Engineer: How does an antibody grip a surface where nonpolar side chains lie among charged ones, and exposed backbone needs hydrogen-bond partners? That is the problem at this site on a DUF2188 domain-containing protein from Bacteria candidate phyla.

The target sequence is: MKPLETEYKGWTIRVITRSTGRAWSALVEAWPPGKSGDKNAELVPYNTTSQNEKAAQEAGRMAAVRFIDAKTAGDEKPAKK

The starting antibody Fv is: VH: QVQLQQPGAELVKPGTSMKLSCKASGYTLGFEASHWVKQRPGQGLEWIGMIIFFVGLAKYNENFKSKATLTVDKSSSTAYMQFSSLTSEDSAVYYCVRLDVYSPYSENFEIYWGQGTTLTVSS VL: DIVLTQSPASLAVSLGQRATISCRASESLSYGGLNFLHWYQQKPGQPPKLLIFRGSNLQSGIPVRFSGSGSRTDFTLTINPVEADDVATYYCHQFLYTRSTFGSGTKLEIK

The predicted pose of the binder on its target:
């Protein structure tokens, strides 16, 4: 399966799946808005395994969504006073 | 049992470049990564950077970006750190650290430290 | 990068007493309800040895007289009771995202 690339809140998400024998895991990367490229990638916490590759990819994507939400929770500011 | 092999000591002249190695045996983790840590005599620990074997993704402490290049050989489970143009300030013990990328998030935090390479840069 | 401020720089404690070492992070080390702050012991000529991971979890093989507490930005390593074998330097370490940092260290001595 090709790596998943998608966007969430202007962040780029990439999910790369790998078999771990009888299970699947994912390496999950995220780039802040406007910061594409390998040097700007952040590793997203992902500590579960899945029974198939598609499930691992979706779990990785959701981990990235949660990571981005946590990173942006304090960035929601009133526009101007 | 995971074991890491680093050369015990290296003596080099200023201005040279060199490559330190760290070979793992008994390693079976999924997303293998290697970190490197510098410690000058009598000083604290300084993180240099990390590299993920599977994808070759490397991250560096900004203070070391121009000094060190991290590479890996997946077939031998060996991590390398190459120095550019050594100075006396590079004299230190260099530890390699091996773990799964997600080990810090796992139920048990499995992390393996090498015994360190003592690098002496002297004219 | 996340700065770890460790205090005190050195500490002298009598055998059988309690030692307390503090680590403060420049930003929260919490993610998903977990705290990504770790404690190491280092003796001269040896690599660091992991004592406590994720704030309060005792590493396998480490005596129960070592304990960790705290959350978010403020963390504490407690050694109680202090024994002669505990003479070492102690470091806090954060590894939450792609980058890692260490505290400056606390040297523990027996007085």
């Amino acid at each position: 399966m090709k790596p998943l690339e998608t966007e969430y809140k202007g962040w780029t998400i990439r999910v790369i799946t790998r078999s771990t024998g009888r299970a699947w895991s994912a390496l999950v990367e995220a780039w802040p808005p406007g910061k594409s490229g390998d040097k700007n990638a952040e590793l997203v916490p992902y500590n579960t395994t899945s029974q198939n590759e598609k499930a691992a990819q979706e779990a990785g994507r959701m981990a990235a969504v949660r990571f981005i939400d946590a990173k942006t929770a304090g960035d929601e500011k009133p526009a101007k006073k | 049992q995971v074991q890491l092999q680093q050369p015990g000591a290296e003596l080099v002249k200023p201005g040279t470049s060199m490559k330190l190695s760290c070979k793992a045996s008994g390693y079976t983790l999924g997303f293998e990564a290697s970190h490197w840590v510098k410690q000058r005599p009598g000083q604290g620990l300084e993180w240099i950077g990390m590299i993920i074997f599977f994808v070759g993704l490397a991250k560096y402490n900004e203070n070391f970006k121009s000094k060190a290049t991290l590479t890996v050989d997946k077939s031998s489970s060996t991590a390398y750190m190459q120095f550019s143009s050594l100075t006396s300030e590079d004299s230190a013990v260099y530890y390699c650290v091996r773990l799964d990328v997600y080990s810090p998030y796992s139920e048990n935090f499995e992390i393996y430290w090498g015994q360190g390479t003592t690098l002496t840069v002297s004219s | 990068d996340i700065v770890l401020t460790q205090s005190p720089a050195s500490l002298a404690v009598s055998l059988g007493q309690r030692a307390t070492i503090s680590c403060r992070a420049s930003e929260s080390l919490s993610y998903g309800g977990l705290n990504f702050l770790h404690w190491y012991q280092q003796k001269p000529g040896q690599p660091p040895k992991l004592l406590i991971f994720r704030g309060s979890n005792l590493q396998s093989g480490i005596p129960v007289r070592f304990s960790g507490s705290g959350s978010r930005t403020d963390f504490t390593l407690t050694i109680n009771p202090v024994e002669a074998d505990d003479v070492a330097t102690y470091y806090c370490h954060q590894f939450l995202y792609t980058r890692s940092t260490f505290g400056s260290g606390t040297k523990l001595e027996i007085k």

Analyst: Every structure and binding change here comes from a computational model's assessment of predicted interfaces, not from measurement. Numbering is sequential along each chain, and antibody residues are marked heavy or light.

At the start, the heavy loops cover the target's strands around R18 and L27 and reach its loop from L43 to N47. The light chain meets that loop and a target helix at F67.

Engineer: What does F to W at position 31 of the heavy chain do?

Analyst: It is predicted to improve binding and is carried forward. Phenylalanine rests against target R18, S25, A26 and L27. Tryptophan still covers R18, A26 and L27, reaches I16 and hydrogen-bonds to S25. Its larger ring system and NH donor plausibly suit this partly polar strand surface.

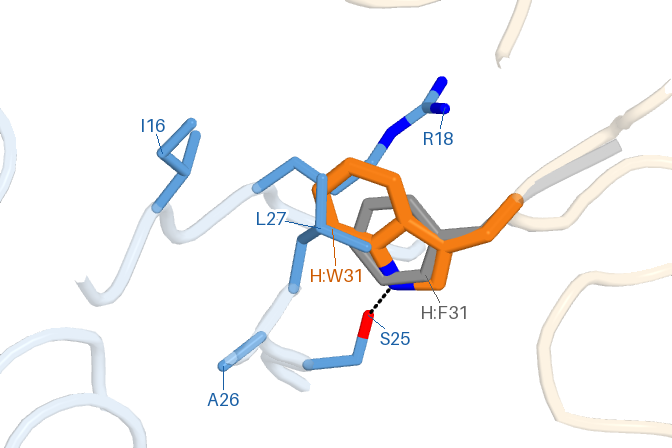
Heavy F to W at position 31, with the old side chain gray, the new one orange and target I16, R18, S25, A26 and L27 blue. These views use one predicted model apiece and draw its polar contacts as dashes; a bond that most other predictions lack is treated as absent in the text.

Engineer: How about F to E at position 54 with Y to L at position 102, both heavy?

Analyst: The predicted effect is neutral, so neither is kept. Heavy 54 loses its contact with target R18. Heavy Y102 lies against target L27 and Y46 and bonds to the backbone of A26 and V28, whereas leucine only grazes A26 and Y46. New packing elsewhere, on target T17 and Y46, may compensate.

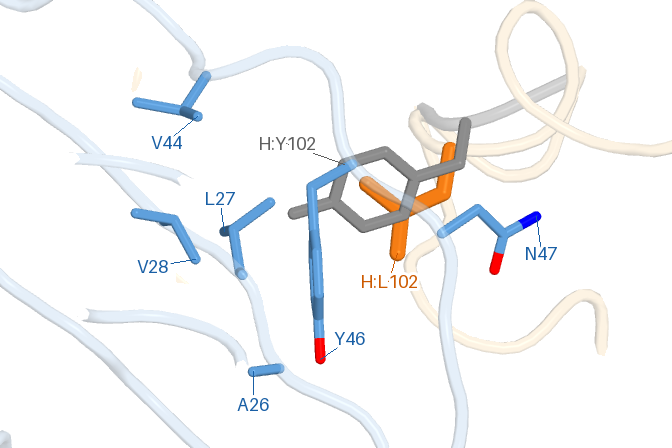
Heavy Y to L at position 102, with target A26, L27, V28 and Y46.

Engineer: And heavy G to T at position 30?

Analyst: Predicted binding is about the same, and glycine stays. Both residues hydrogen-bond to target R18 through their own backbone. Threonine adds contact with target T20, to no evident benefit.

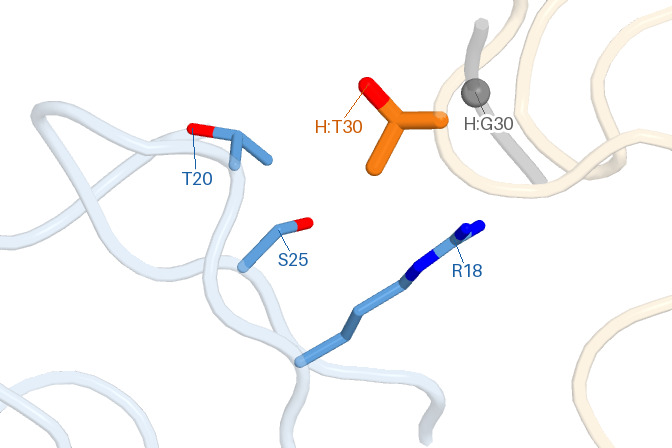
Heavy G to T at position 30, with target R18, T20 and S25.

Engineer: What happens with heavy W to G at position 31?

Analyst: The predicted effect is strongly negative, so tryptophan remains. This candidate has no reliable modelled placement, so its contacts cannot be described. Glycine presumably leaves bare the target patch around I16, R18 and L27 that the rings cover.

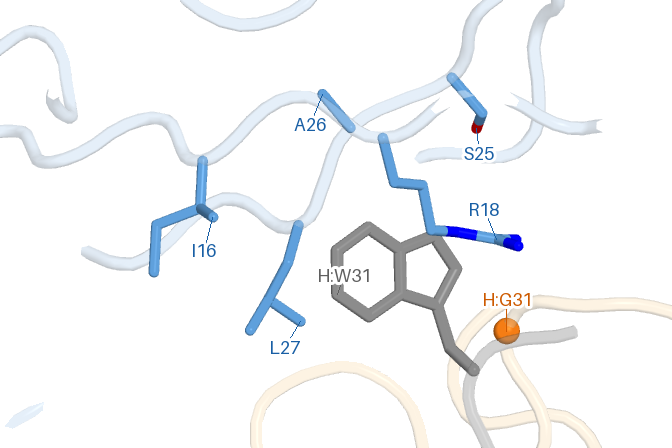
Heavy W to G at position 31, with target I16, R18, S25, A26 and L27.

Engineer: What about heavy Y to E at position 105?

Analyst: This substitution is predicted to impair binding and is dropped. Tyrosine sits against target P45 while its backbone bonds to N47. Glutamate only brushes target N47 and T48, and heavy Y102 loses its bonds to the target backbone. A flexible, charged side chain seems a poor replacement for a ring against proline.

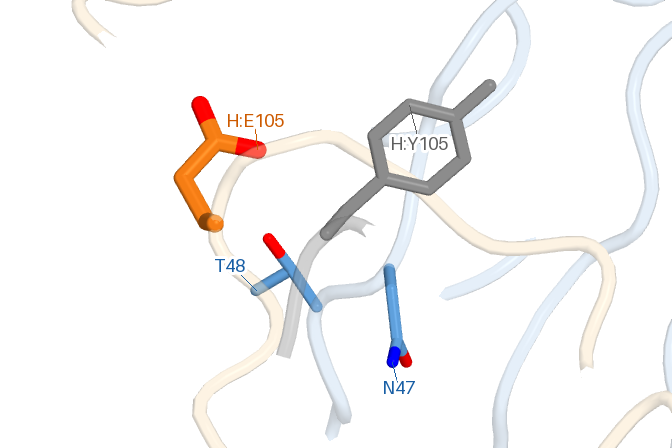
Heavy Y to E at position 105, with target N47 and T48 and the old binder overlaid on the new pose.

Engineer: How does heavy W to Y at position 31 fare?

Analyst: It is predicted to impair binding severely, and tryptophan stays. Tyrosine still meets target R18, A26 and L27 and bonds to the A26 backbone, but loses the I16 contact and the S25 bond. Being aromatic is apparently insufficient here, and tryptophan's reach and donor placement may both matter.

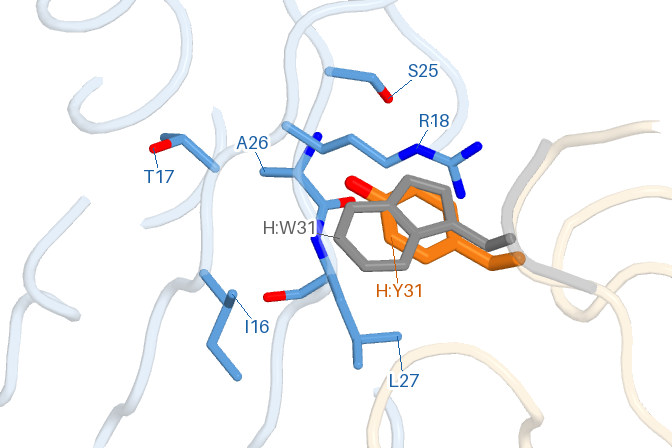
Heavy W to Y at position 31, with target I16, R18, S25, A26 and L27.

Engineer: What comes of heavy S to I at position 34?

Analyst: The predicted effect is positive, making this the best design so far. Neither residue has a lasting contact with the target. Elsewhere, heavy W31 gains target T17 and heavy V101 gains target L27, while heavy L57 loses target D38. Isoleucine may act indirectly by adjusting how the loops sit.

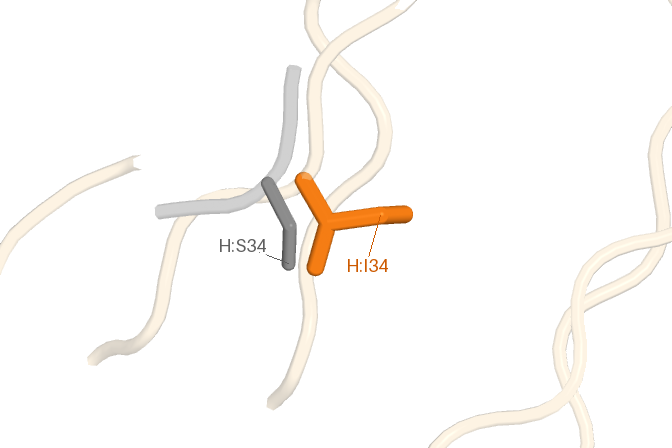
Heavy S to I at position 34, with no target residue near enough to draw.

Engineer: Suppose a candidate combines heavy L to I at position 57 with light G to E at position 32?

Analyst: Together they are predicted to improve binding, and both are kept. Heavy 57 skims target L27 and E29 either way, and as isoleucine also brushes R14 and I16. Light 32 goes from no stable contact to a salt bridge with R66 on the target helix. Heavy K59 also gains contact with target L43, and light Y31 bonds to the backbone of target F67. Neither substitution can be credited alone.

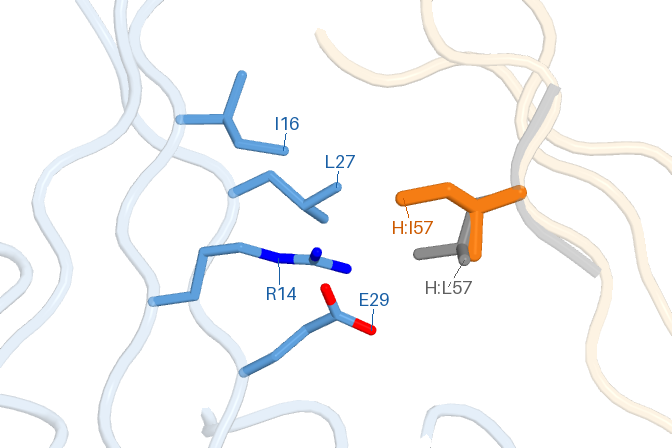
Heavy L to I at position 57, with target R14, I16, L27 and E29.

Engineer: And heavy E to D at position 107?

Analyst: There is little predicted change, so glutamate stays. Neither acid engages the target steadily, and added packing elsewhere, on target T20 and A26, brings no clear gain.

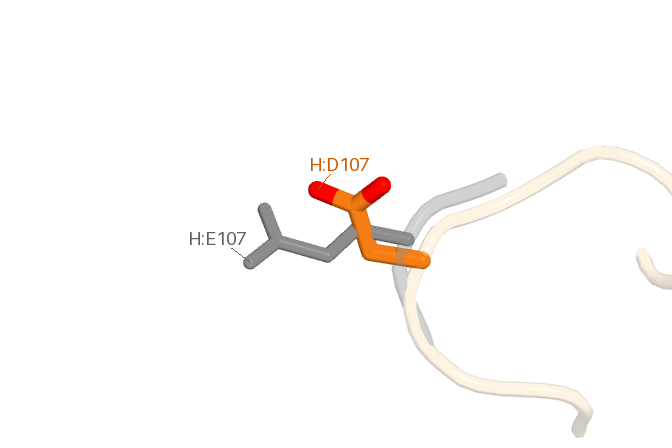
Heavy E to D at position 107, with no target residue close enough to show.

Engineer: What does heavy Y to N at position 105 do?

Analyst: Its predicted effect is negative, and it is set aside. Asparagine keeps neither tyrosine's packing against target P45 nor the bond to N47, and heavy Y102 again loses its bonds to the target backbone. Other antibody rings pick up contact with P45, apparently without making up the loss.

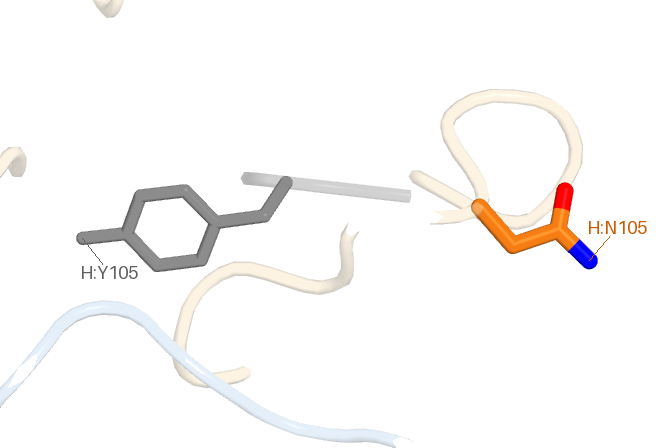
Heavy Y to N at position 105, with the old binder overlaid on the new pose and no target residue near enough to draw.

Engineer: How about light Y to K at position 31?

Analyst: Lysine is predicted to impair binding, so tyrosine remains. The tyrosine lies against target P45, F67 and A70 and bonds to the F67 backbone. Lysine gives that up and puts a positive charge near target K71. The pose shifts, and the heavy chain loses contacts with target I16, L27 and L43. Lost packing and repulsion probably both contribute.

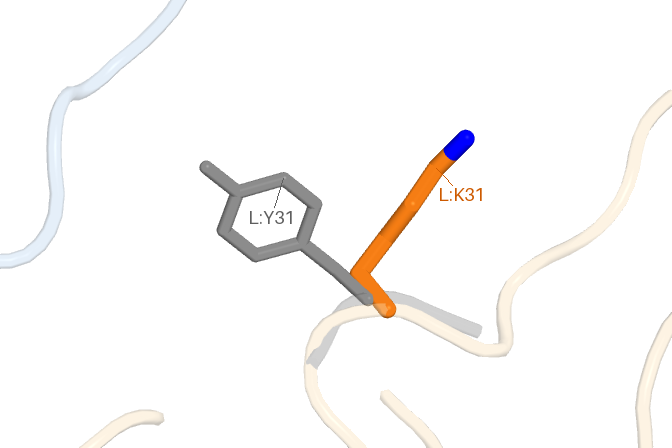
Light Y to K at position 31, with the old binder overlaid on the new pose and no target residue close enough to show.

Engineer: What about heavy S to T at position 106?

Analyst: The prediction is essentially unchanged, and serine is retained. Its faint contact with target N47 disappears with threonine, which suggests that contact matters little.

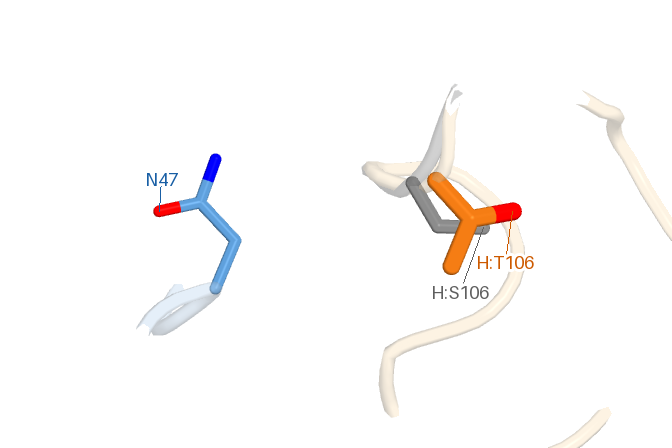
Heavy S to T at position 106, with target N47.

Engineer: And light E to Q at position 32?

Analyst: Predicted binding holds level, so glutamate stays. Glutamine has a similar shape but no charge, and the salt bridge to target R66 becomes a glancing contact. Light Y31 also loses its bond to target F67. Neither interaction therefore looks essential to the earlier paired gain.

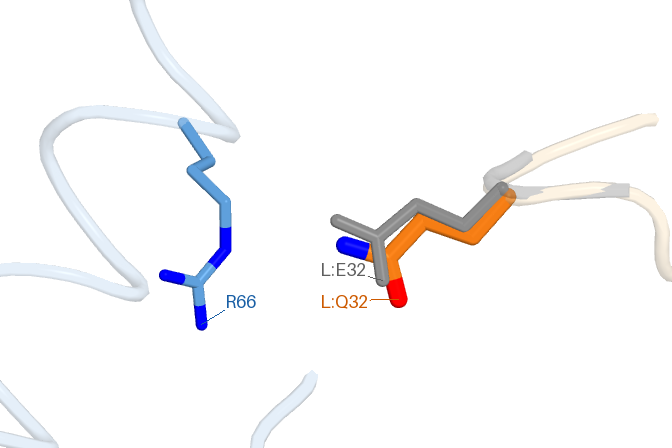
Light E to Q at position 32, with target R66.

Engineer: How does heavy Y to W at position 105 fare?

Analyst: The predicted effect is neutral, leaving tyrosine in place. Tryptophan keeps the contact with target P45 and rests against N47 instead of bonding to it. Since glutamate and asparagine both lose P45 and fare worse, a ring against that proline seems to be what counts.

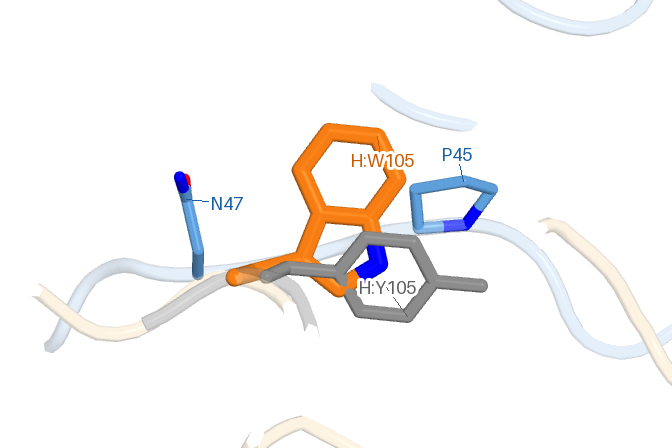
Heavy Y to W at position 105, with target P45 and N47.

Engineer: What happens with F to E at position 54 plus I to A at position 57, both heavy?

Analyst: The pair is predicted to impair binding and is discarded. Phenylalanine leans on target R18, whereas glutamate hardly reaches it despite their opposite charges. Alanine loses isoleucine's faint contacts with the strands. Heavy E32 also loses its salt bridge to target R18, and heavy V55 trades target I16 for L27. Reduced nonpolar coverage may be responsible, but the two effects cannot be separated.

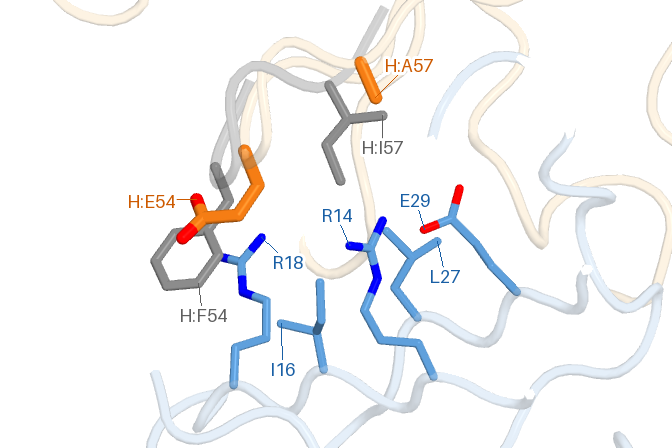
Heavy F to E at position 54 and I to A at position 57, with target R14, I16, R18, L27 and E29.

Engineer: What about heavy I to L at position 52?

Analyst: Here the predicted effect is negative, so isoleucine stays. Both isomers touch target L27, and packing is even gained elsewhere, on target L43 and N47. The contacts do not explain this result.

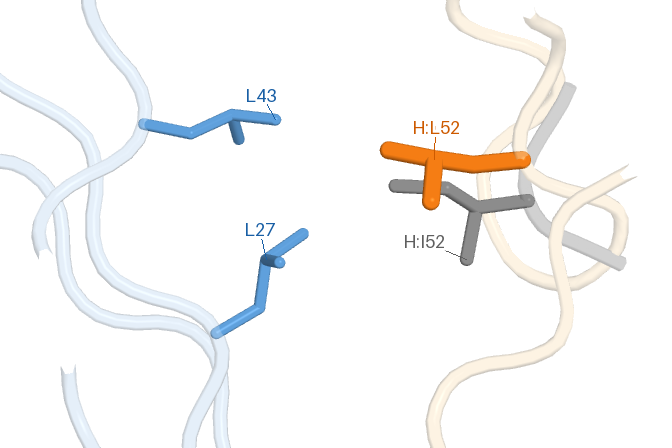
Heavy I to L at position 52, with target L27 and L43.

Engineer: Which design is best overall?

Analyst: It combines heavy F to W at position 31, S to I at position 34 and L to I at position 57 with light G to E at position 32. Its predicted binding is far better than at the start, with moderate confidence in the modelled interface.

Its sequence is: VH: QVQLQQPGAELVKPGTSMKLSCKASGYTLGWEAIHWVKQRPGQGLEWIGMIIFFVGIAKYNENFKSKATLTVDKSSSTAYMQFSSLTSEDSAVYYCVRLDVYSPYSENFEIYWGQGTTLTVSS VL: DIVLTQSPASLAVSLGQRATISCRASESLSYEGLNFLHWYQQKPGQPPKLLIFRGSNLQSGIPVRFSGSGSRTDFTLTINPVEADDVATYYCHQFLYTRSTFGSGTKLEIK

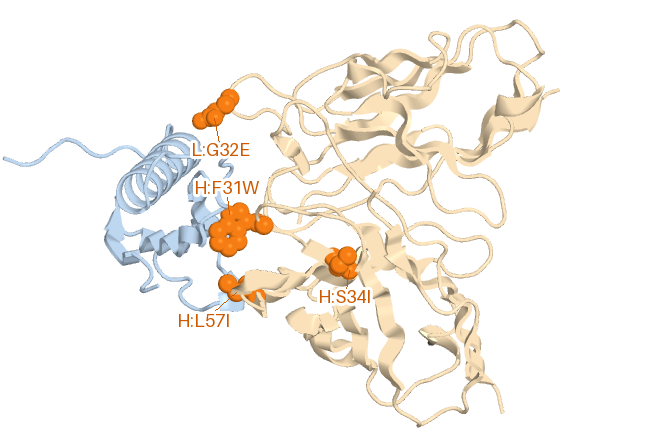
The final complex, with the target pale blue, the binder pale orange and side chains that differ from the start as orange spheres.

Engineer: What does this target want from a binder?

Analyst: The predictions favor aromatic side chains on three patches: tryptophan at heavy 31 across the target strands around I16, R18 and L27, tyrosine or tryptophan at heavy 105 against target P45, and tyrosine at light 31 against target P45, F67 and A70. They also favor isoleucine at heavy 34 and 52. Heavy I57 and light E32 are favored as a pair, though glutamine serves about as well at light 32.

They argue against shrinking heavy 31, putting a smaller polar residue at heavy 105, or removing nonpolar bulk from heavy 54 and 57 together. They also disfavor trading the ring at light 31 for a positive charge beside target K71.